Editing a nanobody against a rhodanese-like protein

The target is a rhodanese-like domain-containing protein from Bacillales.

Target sequence: MEHQPLSVDNLVQKTKDKAPLVLLDVRDAEKFRTGSLQLDGVPLLHLPYAAMQEKNGLSELIANLPPEAQIVTVCTSGNKAEKAAALLREQGLTALSLNGGLTAWRKQNGEK

Starting nanobody, numbered sequentially: EVQLVESGGGLVQAGGSLRLSCVASGITSASGRWAWYRQPPGNERDWVATIIGGITSEADSVKGRFTVSRDNAKNTLYLQMNSLEPEDTATYYCWDLNYWIWGQGTLVTVSS

Backbone model:
């Protein structure tokens, strides 16, 4: 239950509720350059999944995220983002993936 | 009480440079969990750049031209804007994840 991916509707609701969210796009650089999900008041970071898997690849996030931050991992379809969220949770961070990724987001909300 | 104050905006010719500053007061945490957004006239607010720890991300439209940085000793977030274009005209806002607050904004106008 606590690790289920967020729906697009749930993500929108968390933003309206002013939850302390951070979006983490985990796609490679070429895909990130095509655009990513943007939400008013929610910072967006890019950290490719391959970089997260490197030795100490999570050290900057672990050291600098506020403890109450809720990380929402994002990729194209959601599978890589769920793997990324699991890595973050192993380090004690609060992380959930966006179900259906950018594909689901864009179908419901357009390209924003 | 936490407050963010942006400065450094103004009128600049296309191809020019500006450095924006965002000074945070009332913050007791040293961690830099900040973002820059901009709102072009008559448009929605767009994400520009994020910094968390040593990790930075920039929107593709400004990558290579804009650099986000911070000075933790001064509680100041910077946005260095080079090679400015008329489409960069906007009010620029900084945003703090911990306190869920915006600054008042600083207007940048880029003339052709």
């Amino acid at each position: 239950m606590e690790h289920q991916p967020l729906s697009v509707d749930n993500l929108v609701q968390k933003t309206k509720d002013k939850a302390p969210l951070v979006l983490l796009d985990v796609r490679d650089a070429e895909k990130f350059r095509t655009g990513s999900l943007q939400l008013d008041g929610v910072p967006l970071l890019h950290l490719p999944y391959a970089a997260m898997q490197e030795k100490n690849g999570l050290s900057e996030l672990i050291a600098n995220l506020p403890p109450e931050a809720q990380i929402v991992t994002v990729c194209t379809s959601g599978n890589k983002a769920e793997k990324a969220a699991a890595l973050l949770r192993e380090q004690g961070l609060t992380a959930l993936s966006l179900n259906g990724g950018l594909t689901a987001w864009r179908k419901q909300n357009g390209e924003k | 009480e936490v407050q963010l104050v942006e400065s450094g905006g103004g009128l600049v010719q296309a191809g020019g440079s500006l450095r924006l500053s965002c000074v945070a007061s009332g913050i007791t945490s040293a961690s830099g969990r900040w973002a820059w957004y901009r709102q072009p006239p008559g448009n929605e607010r767009d994400w520009v750049a994020t910094i968390i720890g040593g990790i930075t991300s920039e929107a593709d439209s400004v990558k290579g031209r804009f650099t986000v940085s911070r000075d933790n000793a001064k509680n100041t977030l910077y946005l260095q804007m080079n090679s400015l274009e008329p489409e960069d005209t906007a009010t620029y806002y900084c945003w703090d994840l911990n306190y869920w607050i915006w600054g008042q904004g600083t207007l940048v106008t880029v003339s052709s």

Every structure here is computed, and every effect comes from a model's assessment of the predicted interface rather than from measurement.

The first candidate, R33L in the binder's CDR1, ranks better than the starting design. Arg33 rests against the target's Pro66, whereas leucine settles onto Val22 and Pro43, and the binder's Ile52 gives up its own contact with Val22. A compact hydrocarbon side chain probably suits this nonpolar patch better than a long, charged one. This design becomes the template, the best so far, on which further edits are made.

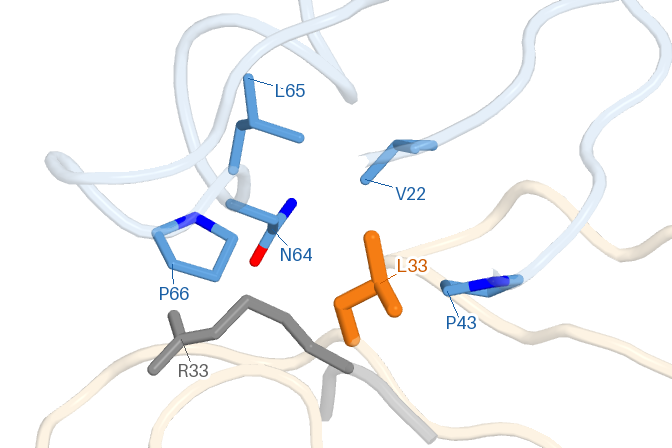
R33L near the target's Val22, Pro43 and Pro66, with the old side chain in gray, the new one in orange and target residues in blue. Throughout, dashed lines are the polar contacts of just the one model drawn; the text follows the consensus of the predictions, so the two can differ.

I55T, in CDR2, ranks far worse. Ile55 lies against the target's Glu60, but with threonine the model cannot place the binder reliably. The smaller, more polar side chain may offer too little hydrophobic surface.

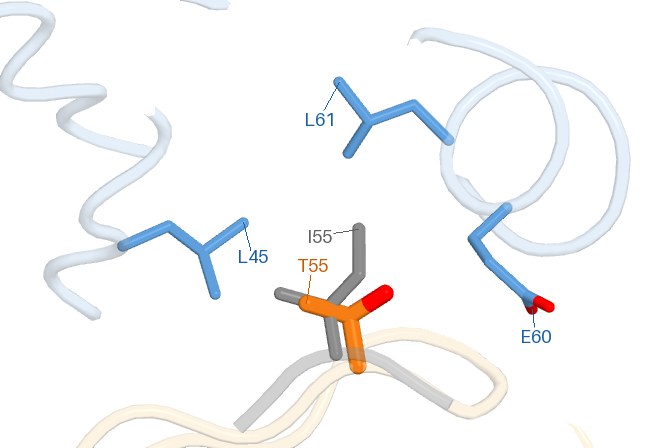
I55T overlaid on the template's pose, near the target's Leu45, Glu60 and Leu61.

S31K, in CDR1, is expected to enhance affinity and joins the template. Serine only grazes the target's Asn64 and Pro66, and lysine is similarly peripheral beside Ala63 and Asn64, so the contacts do not explain the gain.

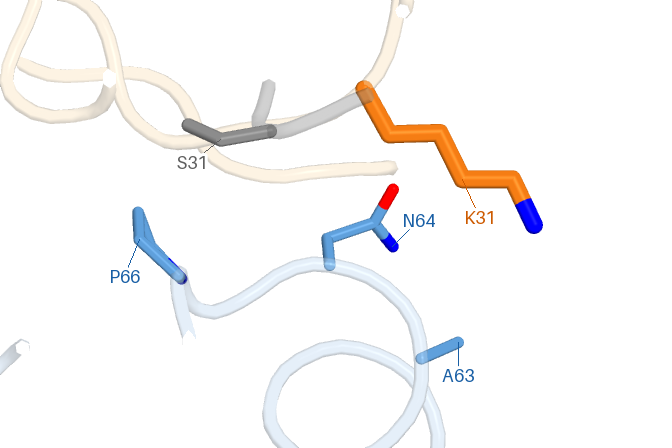
S31K beside the target's Ala63, Asn64 and Pro66.

With G54S in CDR2, the ranking is essentially unchanged. Serine keeps glycine's backbone hydrogen bond to the target's Glu60 and adds another through its side chain, while the binder's Trp95 gains one to the backbone of the target's Gly41. The extra bonds bring no clear benefit, and Gly54 stays.

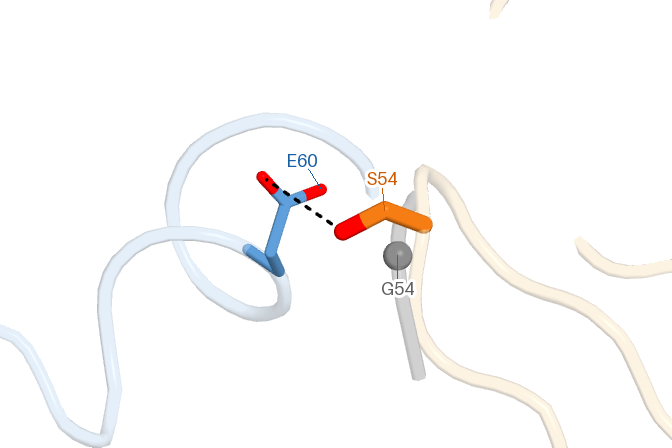
G54S beside the target's Glu60.

S57F, also in CDR2, is expected to reduce affinity sharply. Ser57 sits against the target's Leu45 and hydrogen-bonds to the backbone of His46, while the phenylalanine variant has no dependable binding pose. The ring cannot supply the hydroxyl's bond and is probably too large for a spot so near the target's main chain.

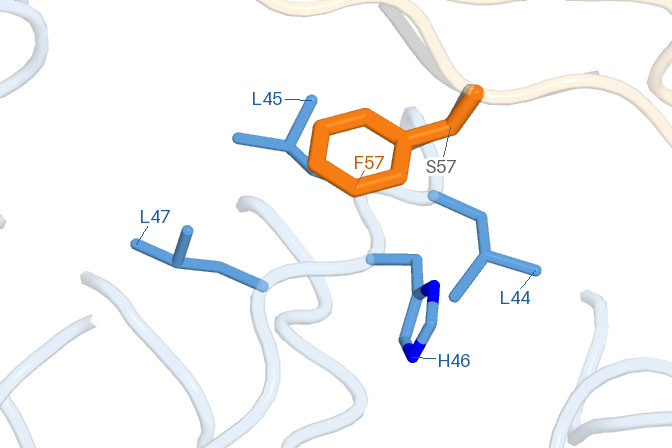
S57F overlaid on the template's pose, along the target's Leu44, Leu45 and His46.

The L33Q candidate ranks worse. Glutamine leaves the target's Val22 and Pro43 for Pro66, where the original arginine sat, and the binder's Ile52 loses contact with the target's Leu61. Both polar residues at position 33 miss the patch that leucine covers, which suggests that it favors a nonpolar partner.

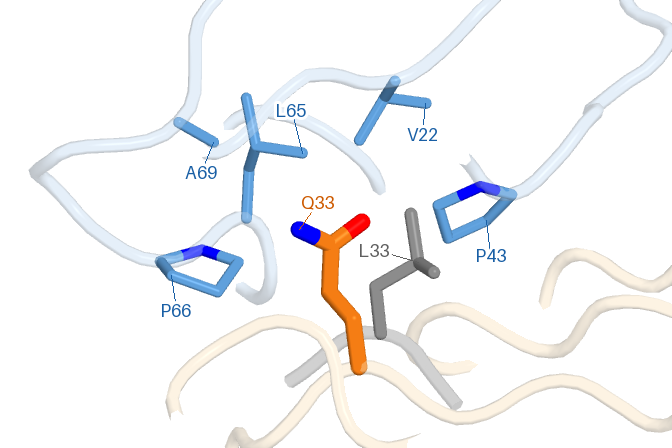
L33Q near the target's Val22, Pro43 and Pro66.

Putting W100D into CDR3 makes the design rank much worse. Tryptophan spreads across the target's Lys18, Ala19 and Pro20, but aspartate holds no lasting contact, despite the nearby lysine's opposite charge. It is likely too short and polar to cover this surface.

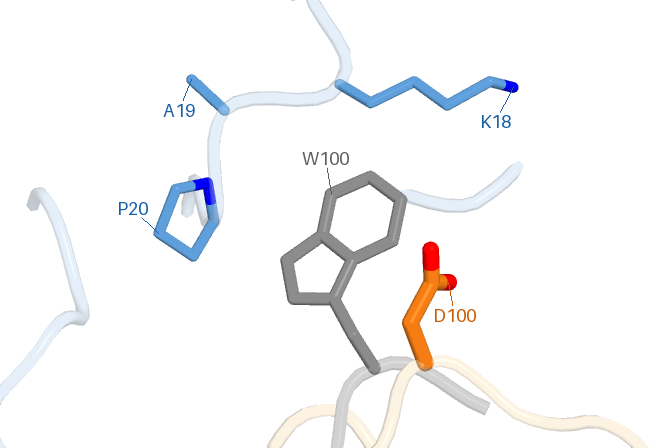
W100D near the target's Lys18, Ala19 and Pro20.

Together, the CDR2 edits T50S, I52S and I55L rank worse. Ser50 preserves threonine's hydrogen bond to the backbone of the target's Leu44 and its contact with Leu45. Ser52, however, only brushes a surface where isoleucine nestles against Leu45, Leu61, Asn64 and Leu65. At position 55, leucine touches Leu45 and Leu61 instead of Glu60 and Leu61, and the binder's Leu33 gains contacts with Leu45 and Leu65. Thinner packing at position 52 is a plausible cost, though this candidate cannot separate the edits.

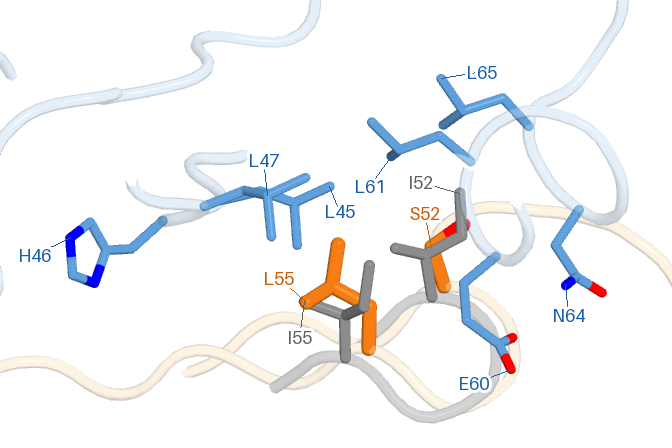
I52S and I55L near the target's Leu45, Glu60, Leu61, Asn64 and Leu65.

A candidate combining T50I, G54K and W100Q ranks far below the template. Ile50 touches the target's Pro43 and Leu45 but has no hydroxyl to bond with Leu44. Lys54 leans on Glu60 without the earlier backbone bond, and Gln100 finds no stable partner. The framework loosens too: the binder's Arg45 loses its salt bridge to the target's Asp40, and Trp47 loses its contact with Phe32 and its backbone bond to Gln38. No single edit can be blamed for such widespread losses.

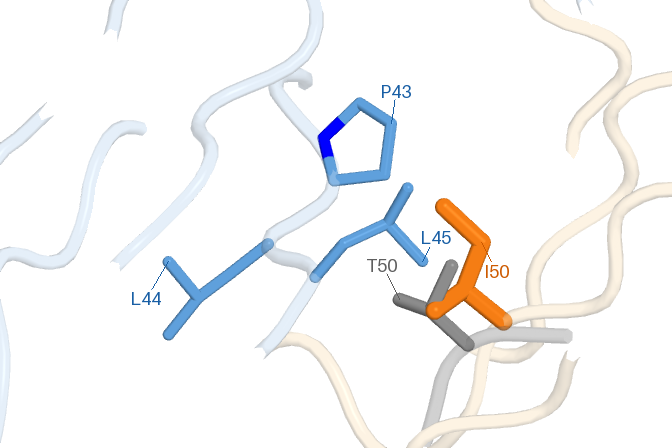
T50I beside the target's Pro43, Leu44 and Leu45.

For L33F, the prediction is a large reduction in affinity. Phenylalanine keeps leucine's contacts with the target's Val22 and Pro43 and also reaches Leu65 and Pro66, so lost contacts are not the explanation. The rigid ring may simply be too bulky to sit comfortably here.

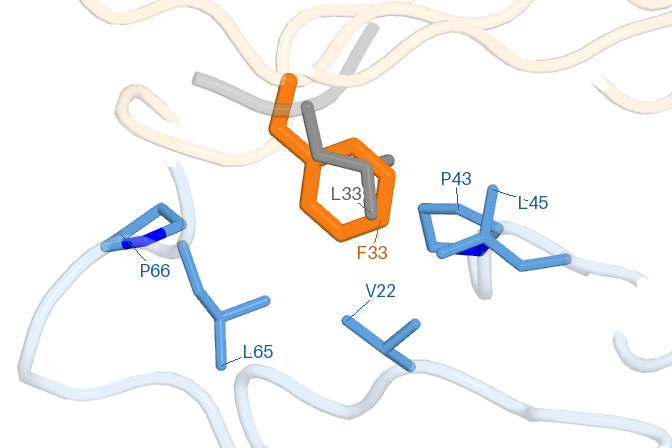
L33F among the target's Val22, Pro43, Leu65 and Pro66.

On its own, I55L ranks better and is carried forward. The side chain stays against the target's Glu60 and trades Leu61 for Leu45. Leucine is as hydrophobic as isoleucine but branches farther from the backbone, which may help it reach Leu45. The earlier setback involving this edit therefore probably came from T50S, I52S or the combination.

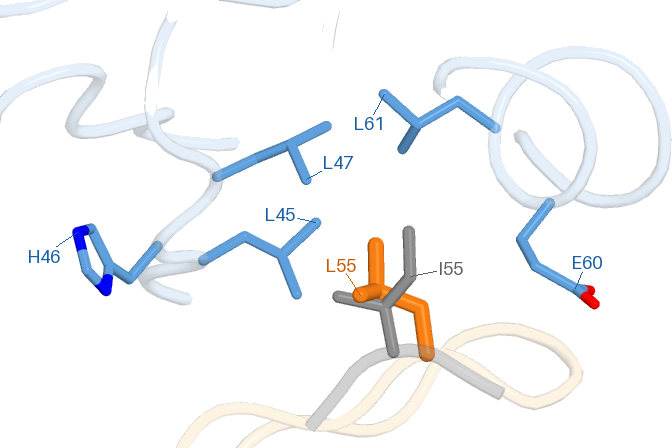
I55L near the target's Leu45, Glu60 and Leu61.

The combination of I52L, N98R and W100R is expected to enhance affinity, and all three enter the template. Leu52 keeps isoleucine's contacts with the target's Leu45, Leu61, Asn64 and Leu65, and Arg98 in CDR3 rests on Pro66 as asparagine does. Arg100 covers less than tryptophan, but stays on Pro20 and hydrogen-bonds to the backbone of Lys18. Elsewhere, the binder's Leu97 gains contacts with Val22 and Pro66, and its Trp47 with Gln38. The interface may settle more snugly overall, but the credit belongs to the set.

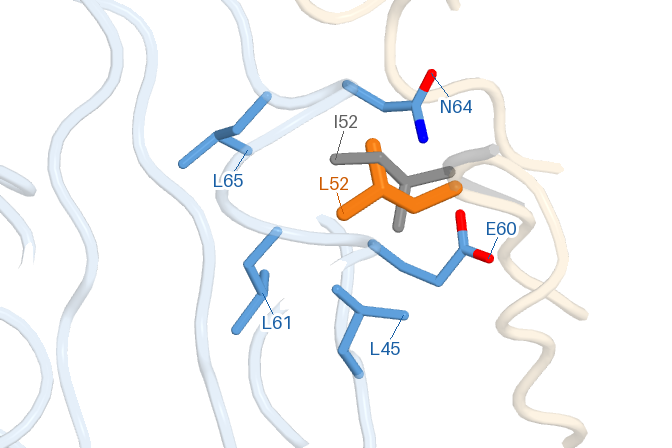
I52L among the target's Leu45, Leu61, Asn64 and Leu65.

Making L52K, G53D and L55I together gives a far worse ranking, and the model no longer settles on a pose. Lysine brings a charge to where Leu52 meets three target leucines. Aspartate replaces a glycine at the fringe of the target's Glu60, risking repulsion, and position 55 reverts to the less favored isoleucine. Any of these could contribute.

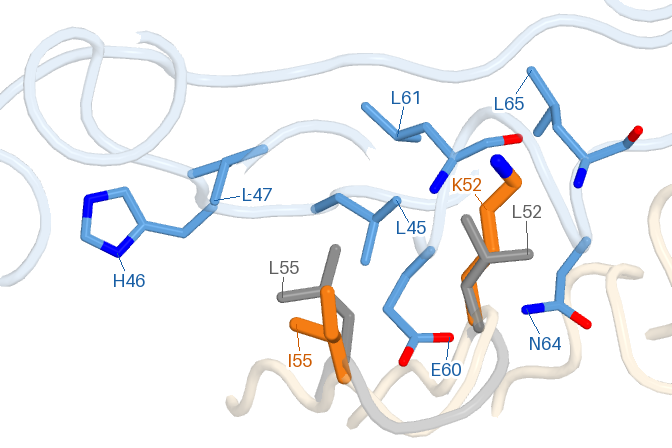
L52K and L55I overlaid on the template's pose, near the target's Leu45, Glu60, Leu61 and Leu65.

G54R ranks about level with the template and is not kept. Arginine retains the backbone bond to the target's Glu60, lies against that residue and forms a salt bridge with it. As with serine, the added interaction makes little difference, perhaps because water competes for this glutamate.

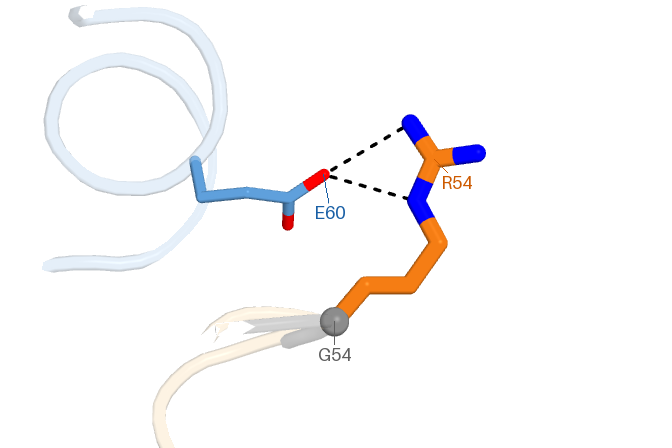
G54R beside the target's Glu60.

Affinity is predicted to fall steeply with L52Q, S57D and L97P, which leave the binder's placement uncertain. Glutamine puts a polar group among the target's leucines. Aspartate cannot donate a hydrogen bond to the His46 backbone as serine can. Proline constrains CDR3 and removes a leucine that touches the target's Pro20, Val22 and Pro66. Their separate costs are unknown.

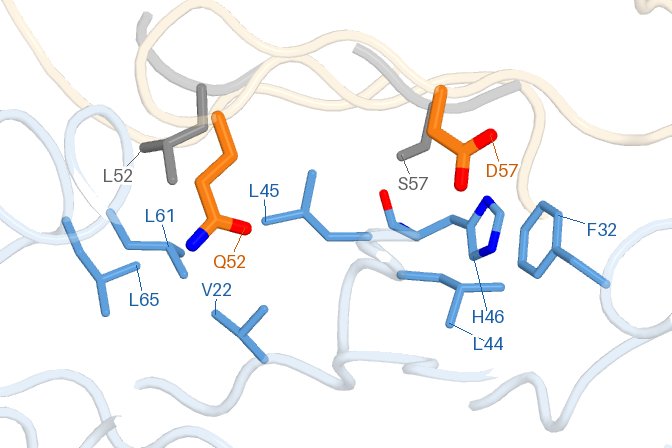
L52Q and S57D overlaid on the template's pose, near the target's Leu45, His46, Leu61 and Leu65.

R100I leaves the expected affinity about the same, so arginine stays. Isoleucine loses the hydrogen bond to the target's Lys18 backbone but remains on Pro20. That bond appears dispensable, and covering Pro20, which tryptophan also does and aspartate and glutamine do not, may be what matters.

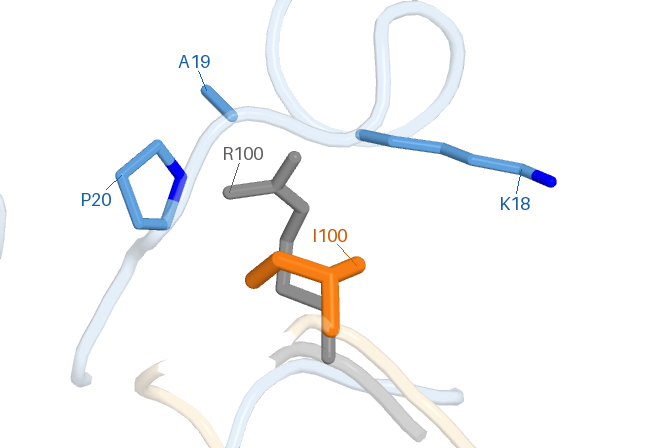
R100I near the target's Lys18, Ala19 and Pro20.

The T50F candidate ranks much worse. Phenylalanine still touches the target's Leu45 but gives up threonine's hydrogen bond to the Leu44 backbone. The binder's Leu52 and Leu55 both lose Leu45, and Trp47 loses its packing against Gln38. The ring seems to push its neighbors away, and a new bond from the binder's Trp95 to the target's Gly41 backbone does not compensate.

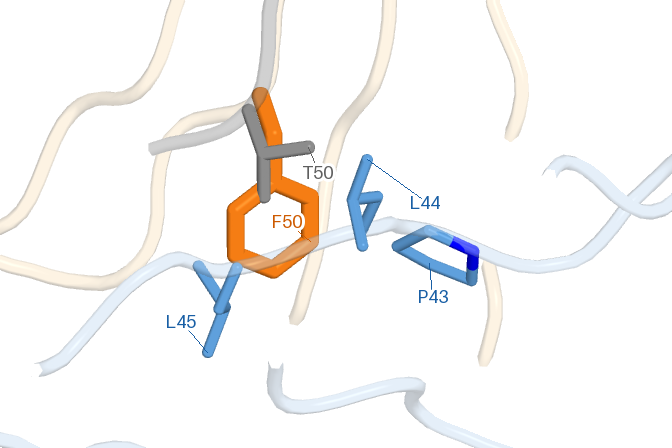
T50F beside the target's Pro43, Leu44 and Leu45.

L33I makes no clear difference to the ranking, and leucine is retained. Isoleucine keeps the target's Val22 and Pro43 and adds Leu65 and Pro66. The binder's Leu97 meanwhile loses Val22 and Pro66, and Trp95 gains the bond to Gly41. Isoleucine touches the same residues as phenylalanine without the penalty, suggesting that size and shape decide the fit here.

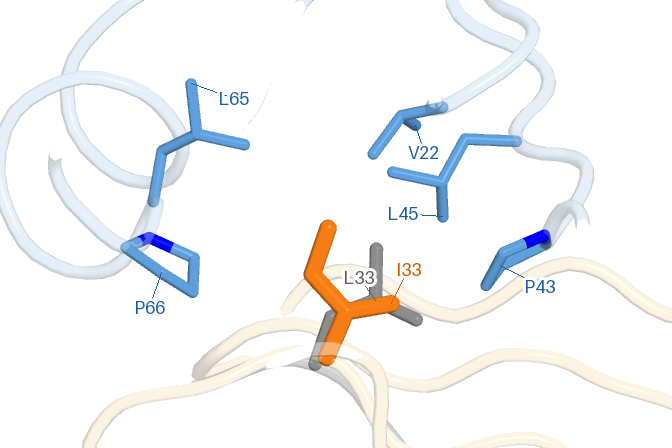
L33I among the target's Val22, Pro43, Leu65 and Pro66.

The best design overall carries S31K, R33L, I52L, I55L, N98R and W100R. It ranks far better than the start, and its interface is predicted with confidence.

Final sequence: EVQLVESGGGLVQAGGSLRLSCVASGITSAKGLWAWYRQPPGNERDWVATILGGLTSEADSVKGRFTVSRDNAKNTLYLQMNSLEPEDTATYYCWDLRYRIWGQGTLVTVSS

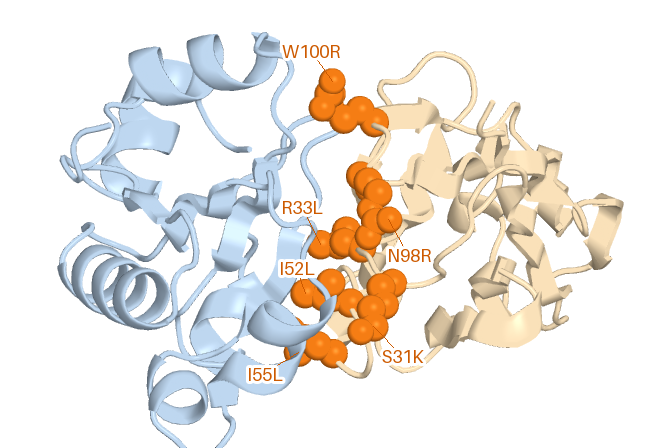
The final complex, with the target in pale blue, the binder in pale orange and side chains that differ from the start as orange spheres.

Against this target, the predictions favor medium-sized aliphatic side chains on the nonpolar surfaces: leucine or isoleucine at binder position 33 for the target's Val22 and Pro43, and leucines at 52 and 55 around Leu45. They favor small hydroxyl residues, Thr50 and Ser57, where the binder bonds to the backbone of the target's Leu44 and His46. Position 100 seems to need a side chain that covers Pro20, with the binder's Leu97 packed nearby. Lys31 is favored for unclear reasons, while side-chain bonds from position 54 to Glu60 add little.

The binder's unedited Tyr37, Arg45, Trp47, Trp95 and Trp102 hold the target's stretch from Gln38 to Leu44 in the final model, including a salt bridge to Asp40. The predictions argue against phenylalanine at 33, 50 or 57, polar residues at 33 or 55, and aspartate at 100. Polar residues at 52 also look unfavorable, though they appear only alongside other edits.